# Designing a minibinder against a gamma-butyrobetaine hydroxylase-like N-terminal domain-containing protein

The binder covers a surface made of the target's N-terminal stretch, strands and a loop from the middle of the chain, and a tryptophan in a helix.

Target sequence: MQTPTNINLNKVKTLLTITFDKIDYPLSAEYLRVYSPSAEVVGHGKGQEILQLNKKNVTILRIQPTGNYAVILFFSDNHDSGIYSWSHLHKLALNHDKLWHKYLQRLKDAGHTYPQL

Starting binder, 88 residues: GAEEMRRIFADREREYEEAERLYGAAVGPDPELRSAEEQLRSAFAILRIFLRMLAPYSDEEERRRIFRHLVREFRRALRGFYRALRAA

Predicted complex (target, then binder):
């Protein structure tokens, strides 16, 4: 299990930088929100992920430890049901560009434009 | 307040550093000791991160409650480490 050595939230609460093995991984609040591990996002089985819309402007209001290896992120859109393990955060960090492009393609395939302002 | 939490953290930091020194001197591939060290390292990391970053976002009562909880979890992990070390 990889353990982060630091977590830093920027002043405007839009960017969470997590450090693994001396490498900083900037993860936007939007990215973390749309890939929340909560059942409301991942659904009830394989291939049943629920496409998250209109999250461009979400911020992280609060970060709460839970157990010894995870945090709960509290988002400005009142989403607080995702438990982000160190494993999950590391996976999101290492695969950021792939997962971000996958999300954008899912939006396009569902008939949405990005950004949705 | 914050000075007291920093003092308590400093004690935990010294305990963690000694445990890691002993771990580094341990010989052999003991999976239970390795697992106990991983849990201890994670418990220390979240305590340290909370003190540095997460605490400013909580009210005072909640901050104290979470901090005390994290200190208890660190102490539990530390005891588990020393049990595994003795058994190794």
């Amino acid at each position: 299990m990889q353990t982060p050595t630091n977590i830093n939230l920027n002043k405007v609460k839009t960017l969470l930088t997590i450090t693994f093995d001396k490498i900083d991984y900037p993860l936007s609040a939007e990215y973390l929100r749309v890939y929340s591990p909560s059942a409301e996002v991942v659904g009830h089985g394989k291939g049943q992920e629920i496409l998250q819309l209109n999250k461009k402007n979400v911020t992280i209001l609060r970060i709460q430890p839970t157990g010894n290896y995870a945090v709960i992120l509290f988002f400005s859109d009142n989403h607080d049901s995702g438990i982000y393990s160190w494993s999950h955060l590391h996976k999101l960090a290492l695969n950021h560009d792939k997962l971000w492009h996958k999300y954008l393609q899912r939006l396009k395939d569902a008939g949405h434009t990005y950004p949705q302002l | 307040g914050a000075e007291e939490m920093r003092r308590i953290f400093a004690d935990r930091e010294r305990e963690y550093e000694e445990a890691e020194r002993l771990y580094g001197a341990a010989v052999g591939p003991d999976p239970e000791l390795r697992s106990a060290e991983e849990q201890l390292r994670s418990a220390f990391a979240i305590l340290r991160i909370f003190l540095r970053m997460l605490a400013p976002y909580s009210d005072e009562e909640e901050r104290r409650r979470i901090f005390r909880h994290l200190v208890r979890e660190f102490r539990r992990a530390l005891r588990g480490f020393y049990r595994a070390l003795r058994a190794a």

Every structure and every effect on binding here is computed, and none is measured. The binder meets the target with its second and third helices. Each variant is built on the best design so far, the incumbent, and compared with it. All changes are in the binder, and target residues are marked as such.

## Variant 1: Q39->D

Q39, in helix 2, has no stable contact with the target. What does a shorter, acidic side chain do here?

Prediction: The variant performs about the same in silico and is not kept. D39 hydrogen bonds to target Y69, while binder R52 loses its bond to target N6, so gain and loss may cancel.

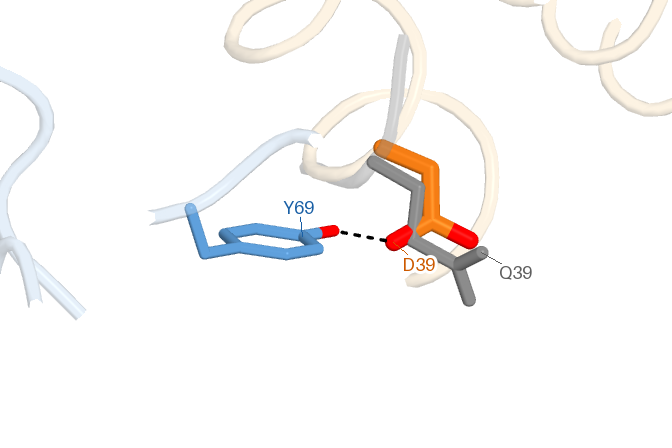
Q39->D near target Y69, with the old side chain gray, the new one orange and the target blue. In every panel, a dashed line is a polar contact in that particular model; the text follows the consensus of the predictions, so the two can differ.

## Variant 2: E73->A

E73, in helix 3, only grazes target N68. What happens when it is trimmed to alanine?

Prediction: The change is expected to make little difference, and the incumbent stays. A73 still grazes target N68, suggesting that the carboxylate contributes little. Binder M53 loses its packing on target L9.

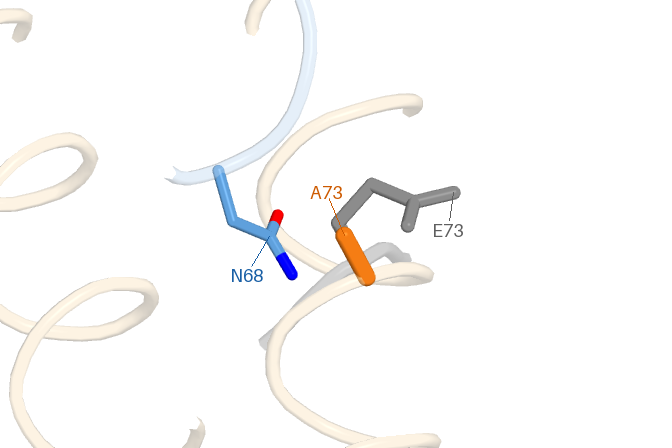
E73->A with target N68.

## Variant 3: M53->F

M53, in helix 2, rests against target N8 and L9. How does an aromatic ring fare there?

Prediction: It is expected to hurt and is dropped. The binder cannot be placed with confidence, so there are no contacts to explain why.

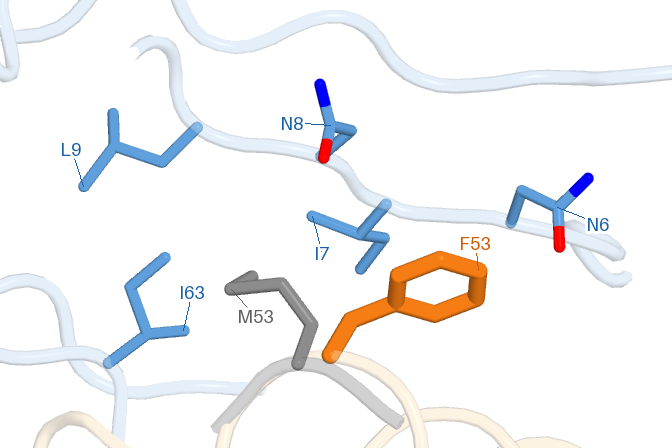
M53->F with target N6, I7, N8, L9 and I63.

## Variant 4: I46->Y

I46, in helix 2, packs against target P65 and W86. What does tyrosine do between these rings?

Prediction: Tyrosine is predicted to destabilize the complex severely, and isoleucine stays. No reliable binding arrangement emerges. The long, rigid side chain may be too bulky for the space.

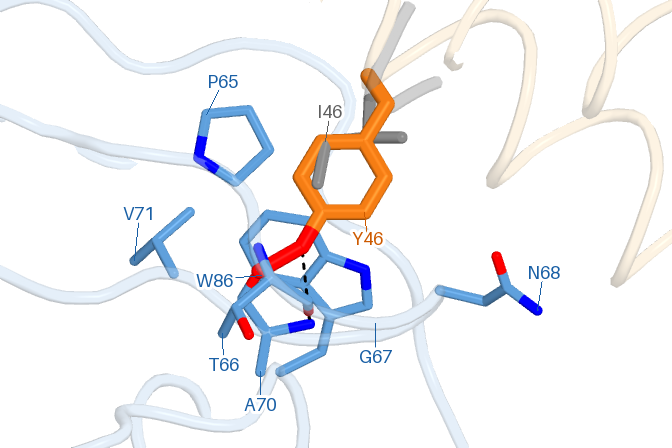
I46->Y with target P65, N68, W86 and their neighbors.

## Variant 5: Y57->W

Y57, in helix 2, makes no lasting target contact. What follows from a larger ring system?

Prediction: This variant outperforms in silico and becomes the incumbent. W57 only brushes target I63, but binder I49 gains packing on target P4 and T5, while M53 leaves target L9. The benefit may be indirect, through a shift in how the helix sits.

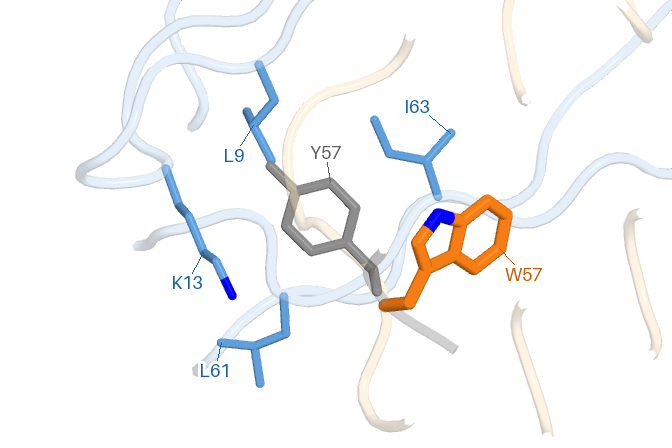
Y57->W with target L9, K13, L61 and I63.

## Variant 6: M53->F

With W57 in place, M53 packs against target I63. How does phenylalanine fare in this setting?

Prediction: The variant underperforms in silico and is set aside. Its placement on the target is uncertain, leaving the cause unclear.

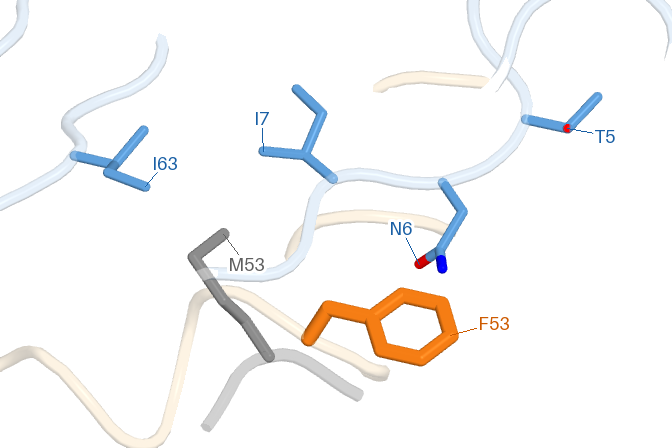
M53->F with target T5, N6, I7 and I63.

## Variant 7: R52->V

R52, in helix 2, lightly touches target T5 and N6. What if this long, charged residue becomes valine?

Prediction: The change is expected to hurt badly and is discarded, with no dependable model of the complex. Such light contacts do not explain so large an effect, although valine's weaker preference for helices could contribute.

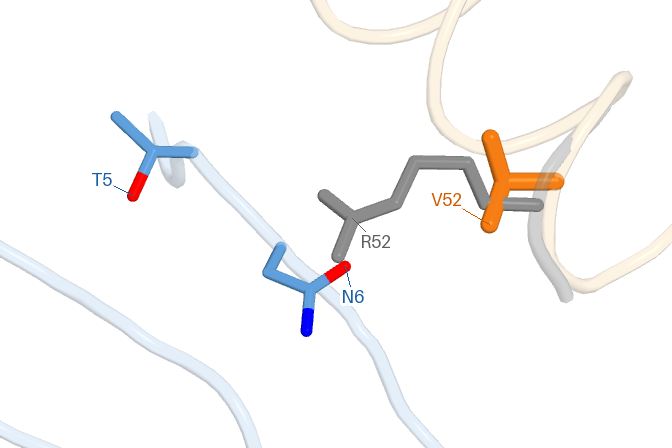
R52->V with target T5 and N6.

## Variant 8: E38->V, A55->V and L70->M

In helix 2, E38 skims target M1 and Y69, and A55 has no regular partner. L70, in helix 3, lies against target P65. How do these hydrophobic replacements fare together?

Prediction: Together they are predicted to destabilize the complex, so none is kept. Neither valine engages the target steadily. M70 stays on target P65, which gains binder H69 but loses I46. No single change can be blamed.

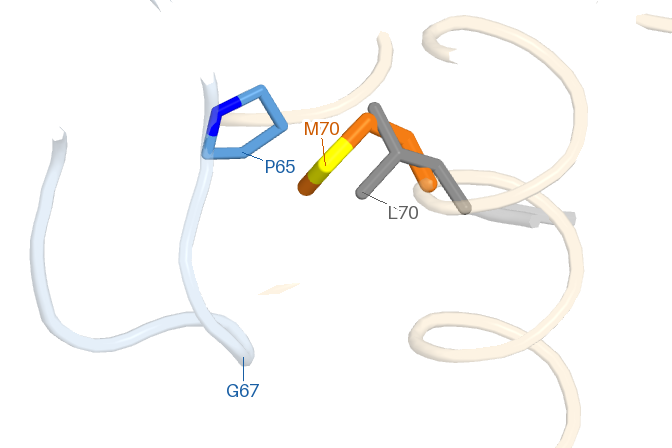
L70->M with target P65 and G67.

## Variant 9: A43->V, R48->Q and E62->Y

In helix 2, A43 grazes target N68 and R48 hydrogen bonds to the backbone of target T5. E62, in helix 3, forms a salt bridge with target R62. What comes of replacing all three?

Prediction: The combination underperforms in silico and is dropped. It yields no trustworthy pose. Losing the charged side chains and their polar contacts is a plausible cause, but the changes are not tested separately.

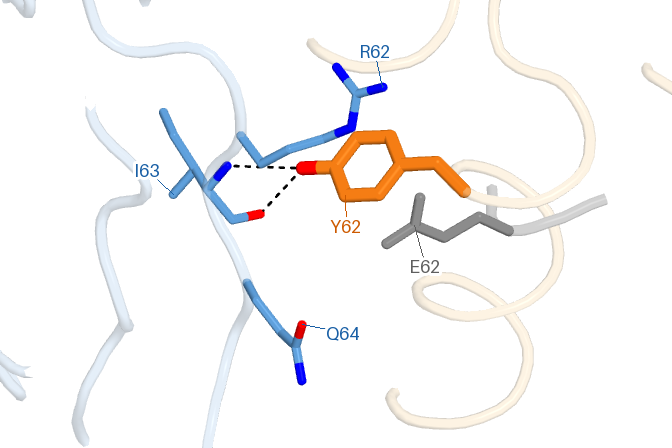
E62->Y with target R62, I63 and Q64.

## Variant 10: H69->Y

Binder H69, in helix 3, has no consistent target contact. What does tyrosine do in its place?

Prediction: Tyrosine is predicted to stabilize the complex and is carried forward. It packs on target P65 and hydrogen bonds to the backbone of target G67. Aromatic rings pair well with proline, and the hydroxyl adds reach, which likely explains the gain. Binder I46 moves off target P65 and joins S42 against target T3, while Q39 gains a backbone hydrogen bond with target N68.

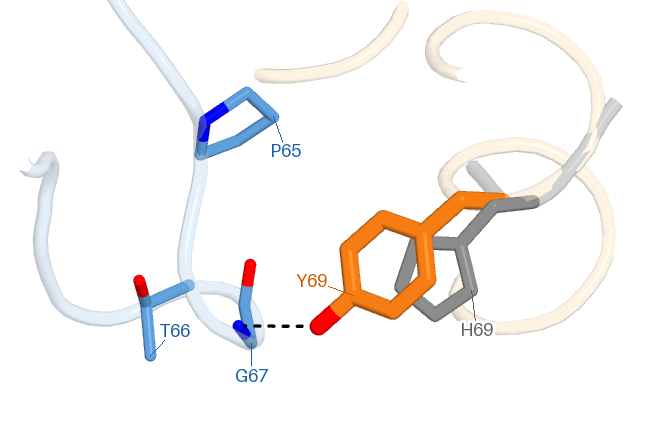
H69->Y with target P65, T66 and G67.

## Variant 11: I49->L

I49, in helix 2, lies along target P4, T5, N6 and I7. Does it matter which isomer sits here?

Prediction: Leucine is expected to hurt greatly, and the incumbent stands. L49 keeps only target N6 and I7, and binder S42 loses its hydrogen bond to the backbone of target N68. Leucine branches farther from the backbone, so shape is the likely problem.

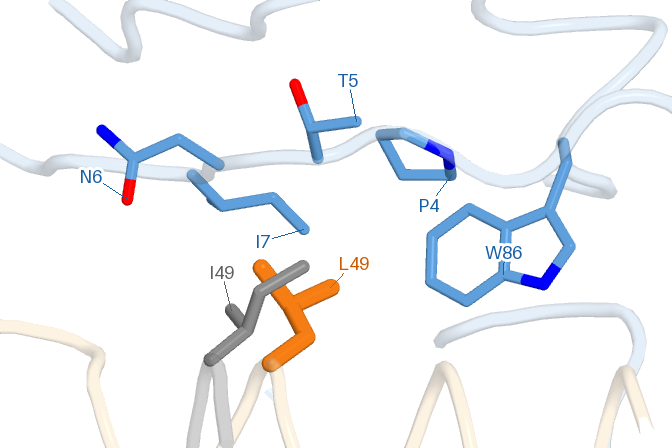
I49->L with target P4, T5, N6, I7 and W86.

## Variant 12: M53->F

M53 now packs against target I7 and I63. What does phenylalanine do with binder W57 and Y69 both present?

Prediction: It is predicted to destabilize the complex and is not kept. F53 rests on polar target N6 instead of the isoleucines, and binder S42 leaves target T3. In this setting the ring seems to miss the hydrophobic patch.

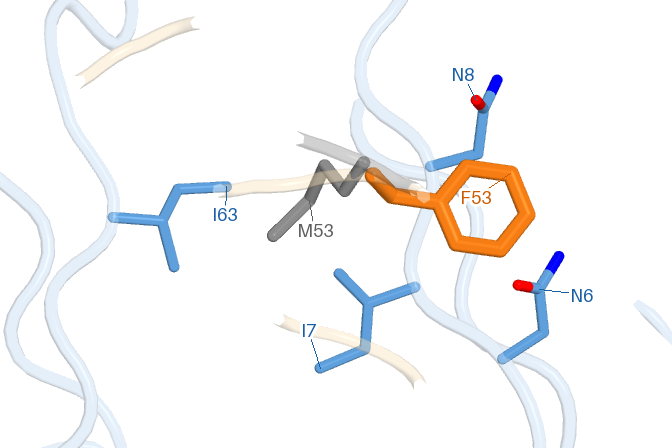
M53->F with target N6, I7, N8 and I63.

## Variant 13: W57->L

In the incumbent, W57 packs against target L9. How does a smaller, aliphatic residue compare?

Prediction: Leucine underperforms in silico, so tryptophan stays. L57 packs on target R62 and I63 instead, and binder Q39 and S42 lose hydrogen bonds to target N68 and T3, respectively. Tryptophan's broad ring system may seat the helix better than either leucine or tyrosine.

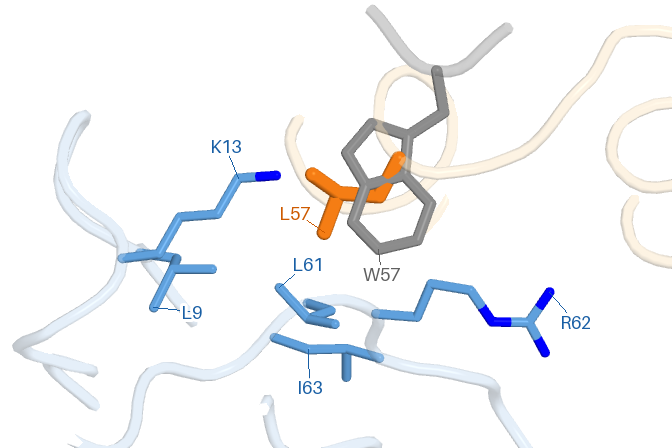
W57->L with target L9, K13, L61, R62 and I63, the old binder overlaid on the new pose.

## Variant 14: Y69->K

Binder Y69 packs on target P65 and hydrogen bonds to the backbone of target G67. What happens with lysine, another hydrogen bond donor?

Prediction: A large destabilization of the complex is predicted, and tyrosine stays. K69 makes no persistent target contact. A flexible, charged chain apparently cannot replace a ring that covers proline while positioning a hydroxyl.

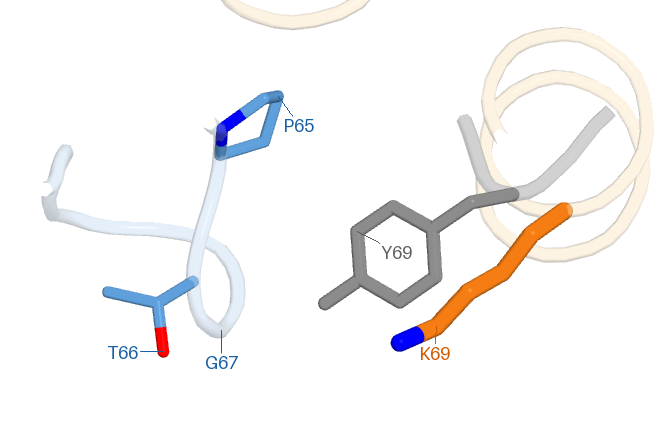
Y69->K with target P65, T66 and G67.

## Variant 15: I49->V

I49 spans target P4 through I7. What is the effect of shortening it by one carbon?

Prediction: Valine is expected neither to help nor to hurt appreciably, and the incumbent remains. V49 gives up target P4 but holds T5, N6 and I7. Valine shares isoleucine's branch at the beta carbon and leucine does not, suggesting that branching matters more than size.

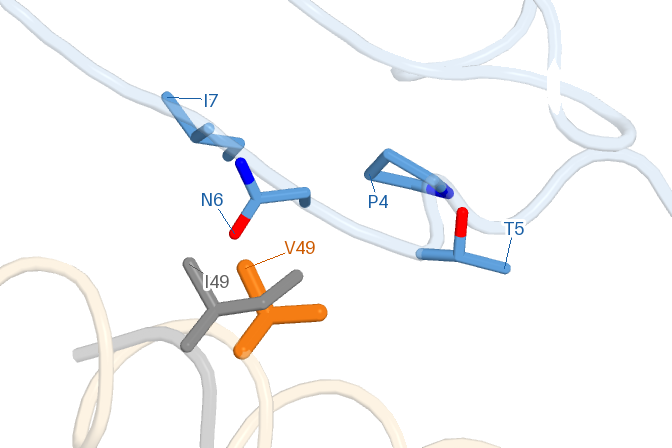
I49->V with target P4, T5, N6 and I7.

## Variant 16: Q39->D, I46->L and A77->S

Q39 has a backbone hydrogen bond with target N68, I46 packs on target T3 and W86, and A77, in helix 3, has no steady partner. What do these changes do together?

Prediction: The variant roughly matches the incumbent in silico and is not adopted. D39 packs on and hydrogen bonds to target Y69, L46 packs on target N68 and W86, and S77 hydrogen bonds to target N68. Binder S42 loses its bond to the backbone of target N68. The new contacts may simply replace old ones.

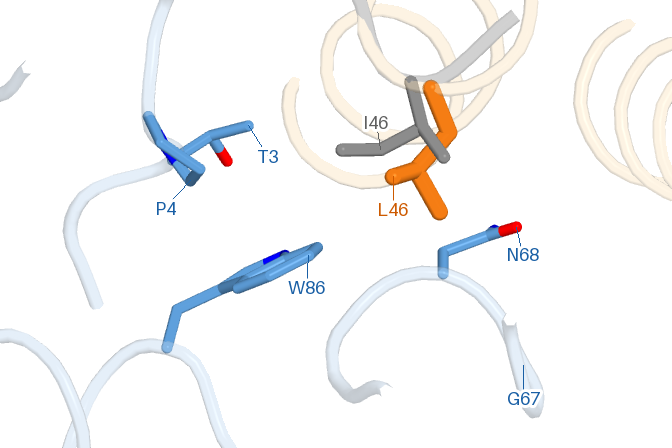
I46->L with target T3, P4, G67, N68 and W86.

## Variant 17: F50->L

F50, in helix 2, sits against target I63, P65 and V71. How does leucine fare on this nonpolar patch?

Prediction: Leucine underperforms by a wide margin in silico and is discarded. The binder's position becomes uncertain. The smaller side chain probably cannot cover the patch as the flat ring does.

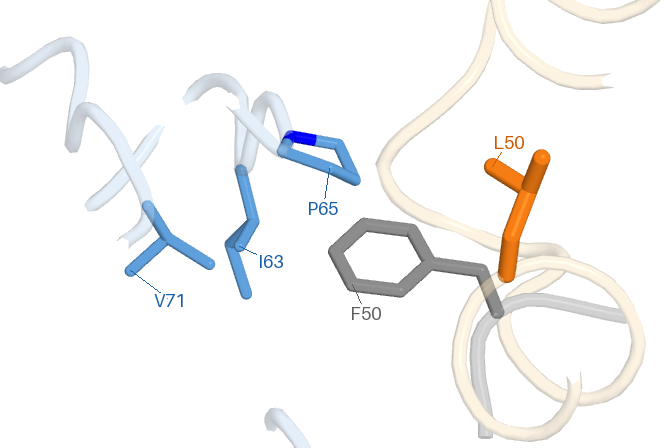
F50->L with target I63, P65 and V71.

## Variant 18: S42->G, M53->F and P56->Q

All three positions lie in helix 2. S42 packs on and hydrogen bonds to target T3, and also bonds to the backbone of target N68. M53 packs on target I7 and I63, and P56 has no stable contact. What is their joint effect?

Prediction: The trio is expected to help and becomes the incumbent. F53 now packs on target I7 and I63, G42 grazes target N68 and Y69, and Q56 brushes target N8. Binder E38 gains a backbone hydrogen bond with target Y69, I46 trades target T3 for P65 and N68, and R52 loses its bond to target N6. Removing the serine side chain or the proline may let the helix settle so that F53 fits, but no change can be credited alone.

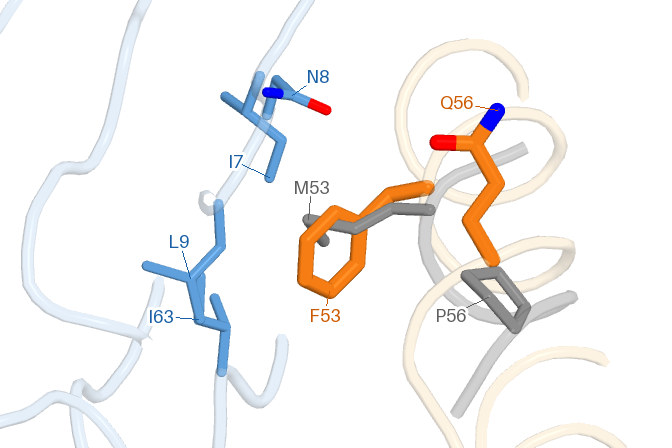
M53->F and P56->Q with target I7, N8, L9 and I63.

## The final design

The best design overall is variant 18, carrying S42->G, M53->F, P56->Q, Y57->W and H69->Y. It far outperforms the start in silico, and its interface is predicted with confidence.

Final binder: GAEEMRRIFADREREYEEAERLYGAAVGPDPELRSAEEQLRGAFAILRIFLRFLAQWSDEEERRRIFRYLVREFRRALRGFYRALRAA

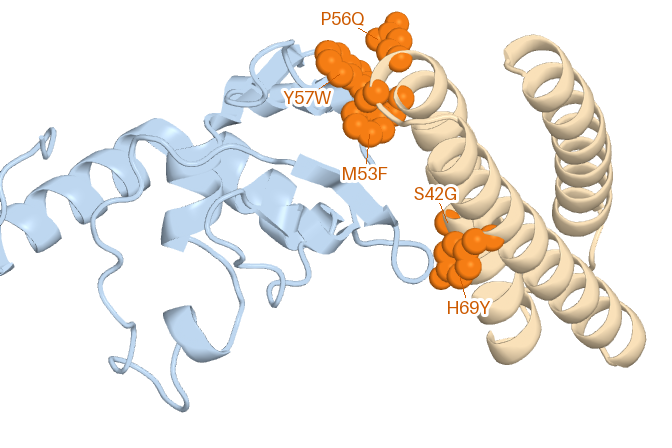
The final complex, with the target pale blue, the binder pale orange and side chains that differ from the start as orange spheres.

## What this target wants

The predictions favor a hydrophobic center on helix 2. Binder F50 covers target I7, I63, P65 and V71. Position 49 suits a beta-branched residue, isoleucine or valine, against the target's N-terminal stretch, and position 46 suits a medium aliphatic one against target W86. Tryptophan is preferred at 57. Phenylalanine at 53 appears in a favored design only alongside G42 and Q56.

On helix 3, binder I66, L70 and Y69 gather around target P65, with the tyrosine also bonding to the backbone of target G67. At the edges, binder E62 pairs with target R62, though binder R65 brings a like charge close, and binder E38 and Q39 hydrogen bond to target Y69 and N68, respectively.

The predictions disfavor tyrosine at binder position 46, leucine at 49, 50 or 57, valine at 52, lysine at 69, and phenylalanine introduced alone at 53. Extra hydrogen bonds at the rim bring no predicted gain in the variants with D39, so matching side chain shape to the hydrophobic center looks like the better priority.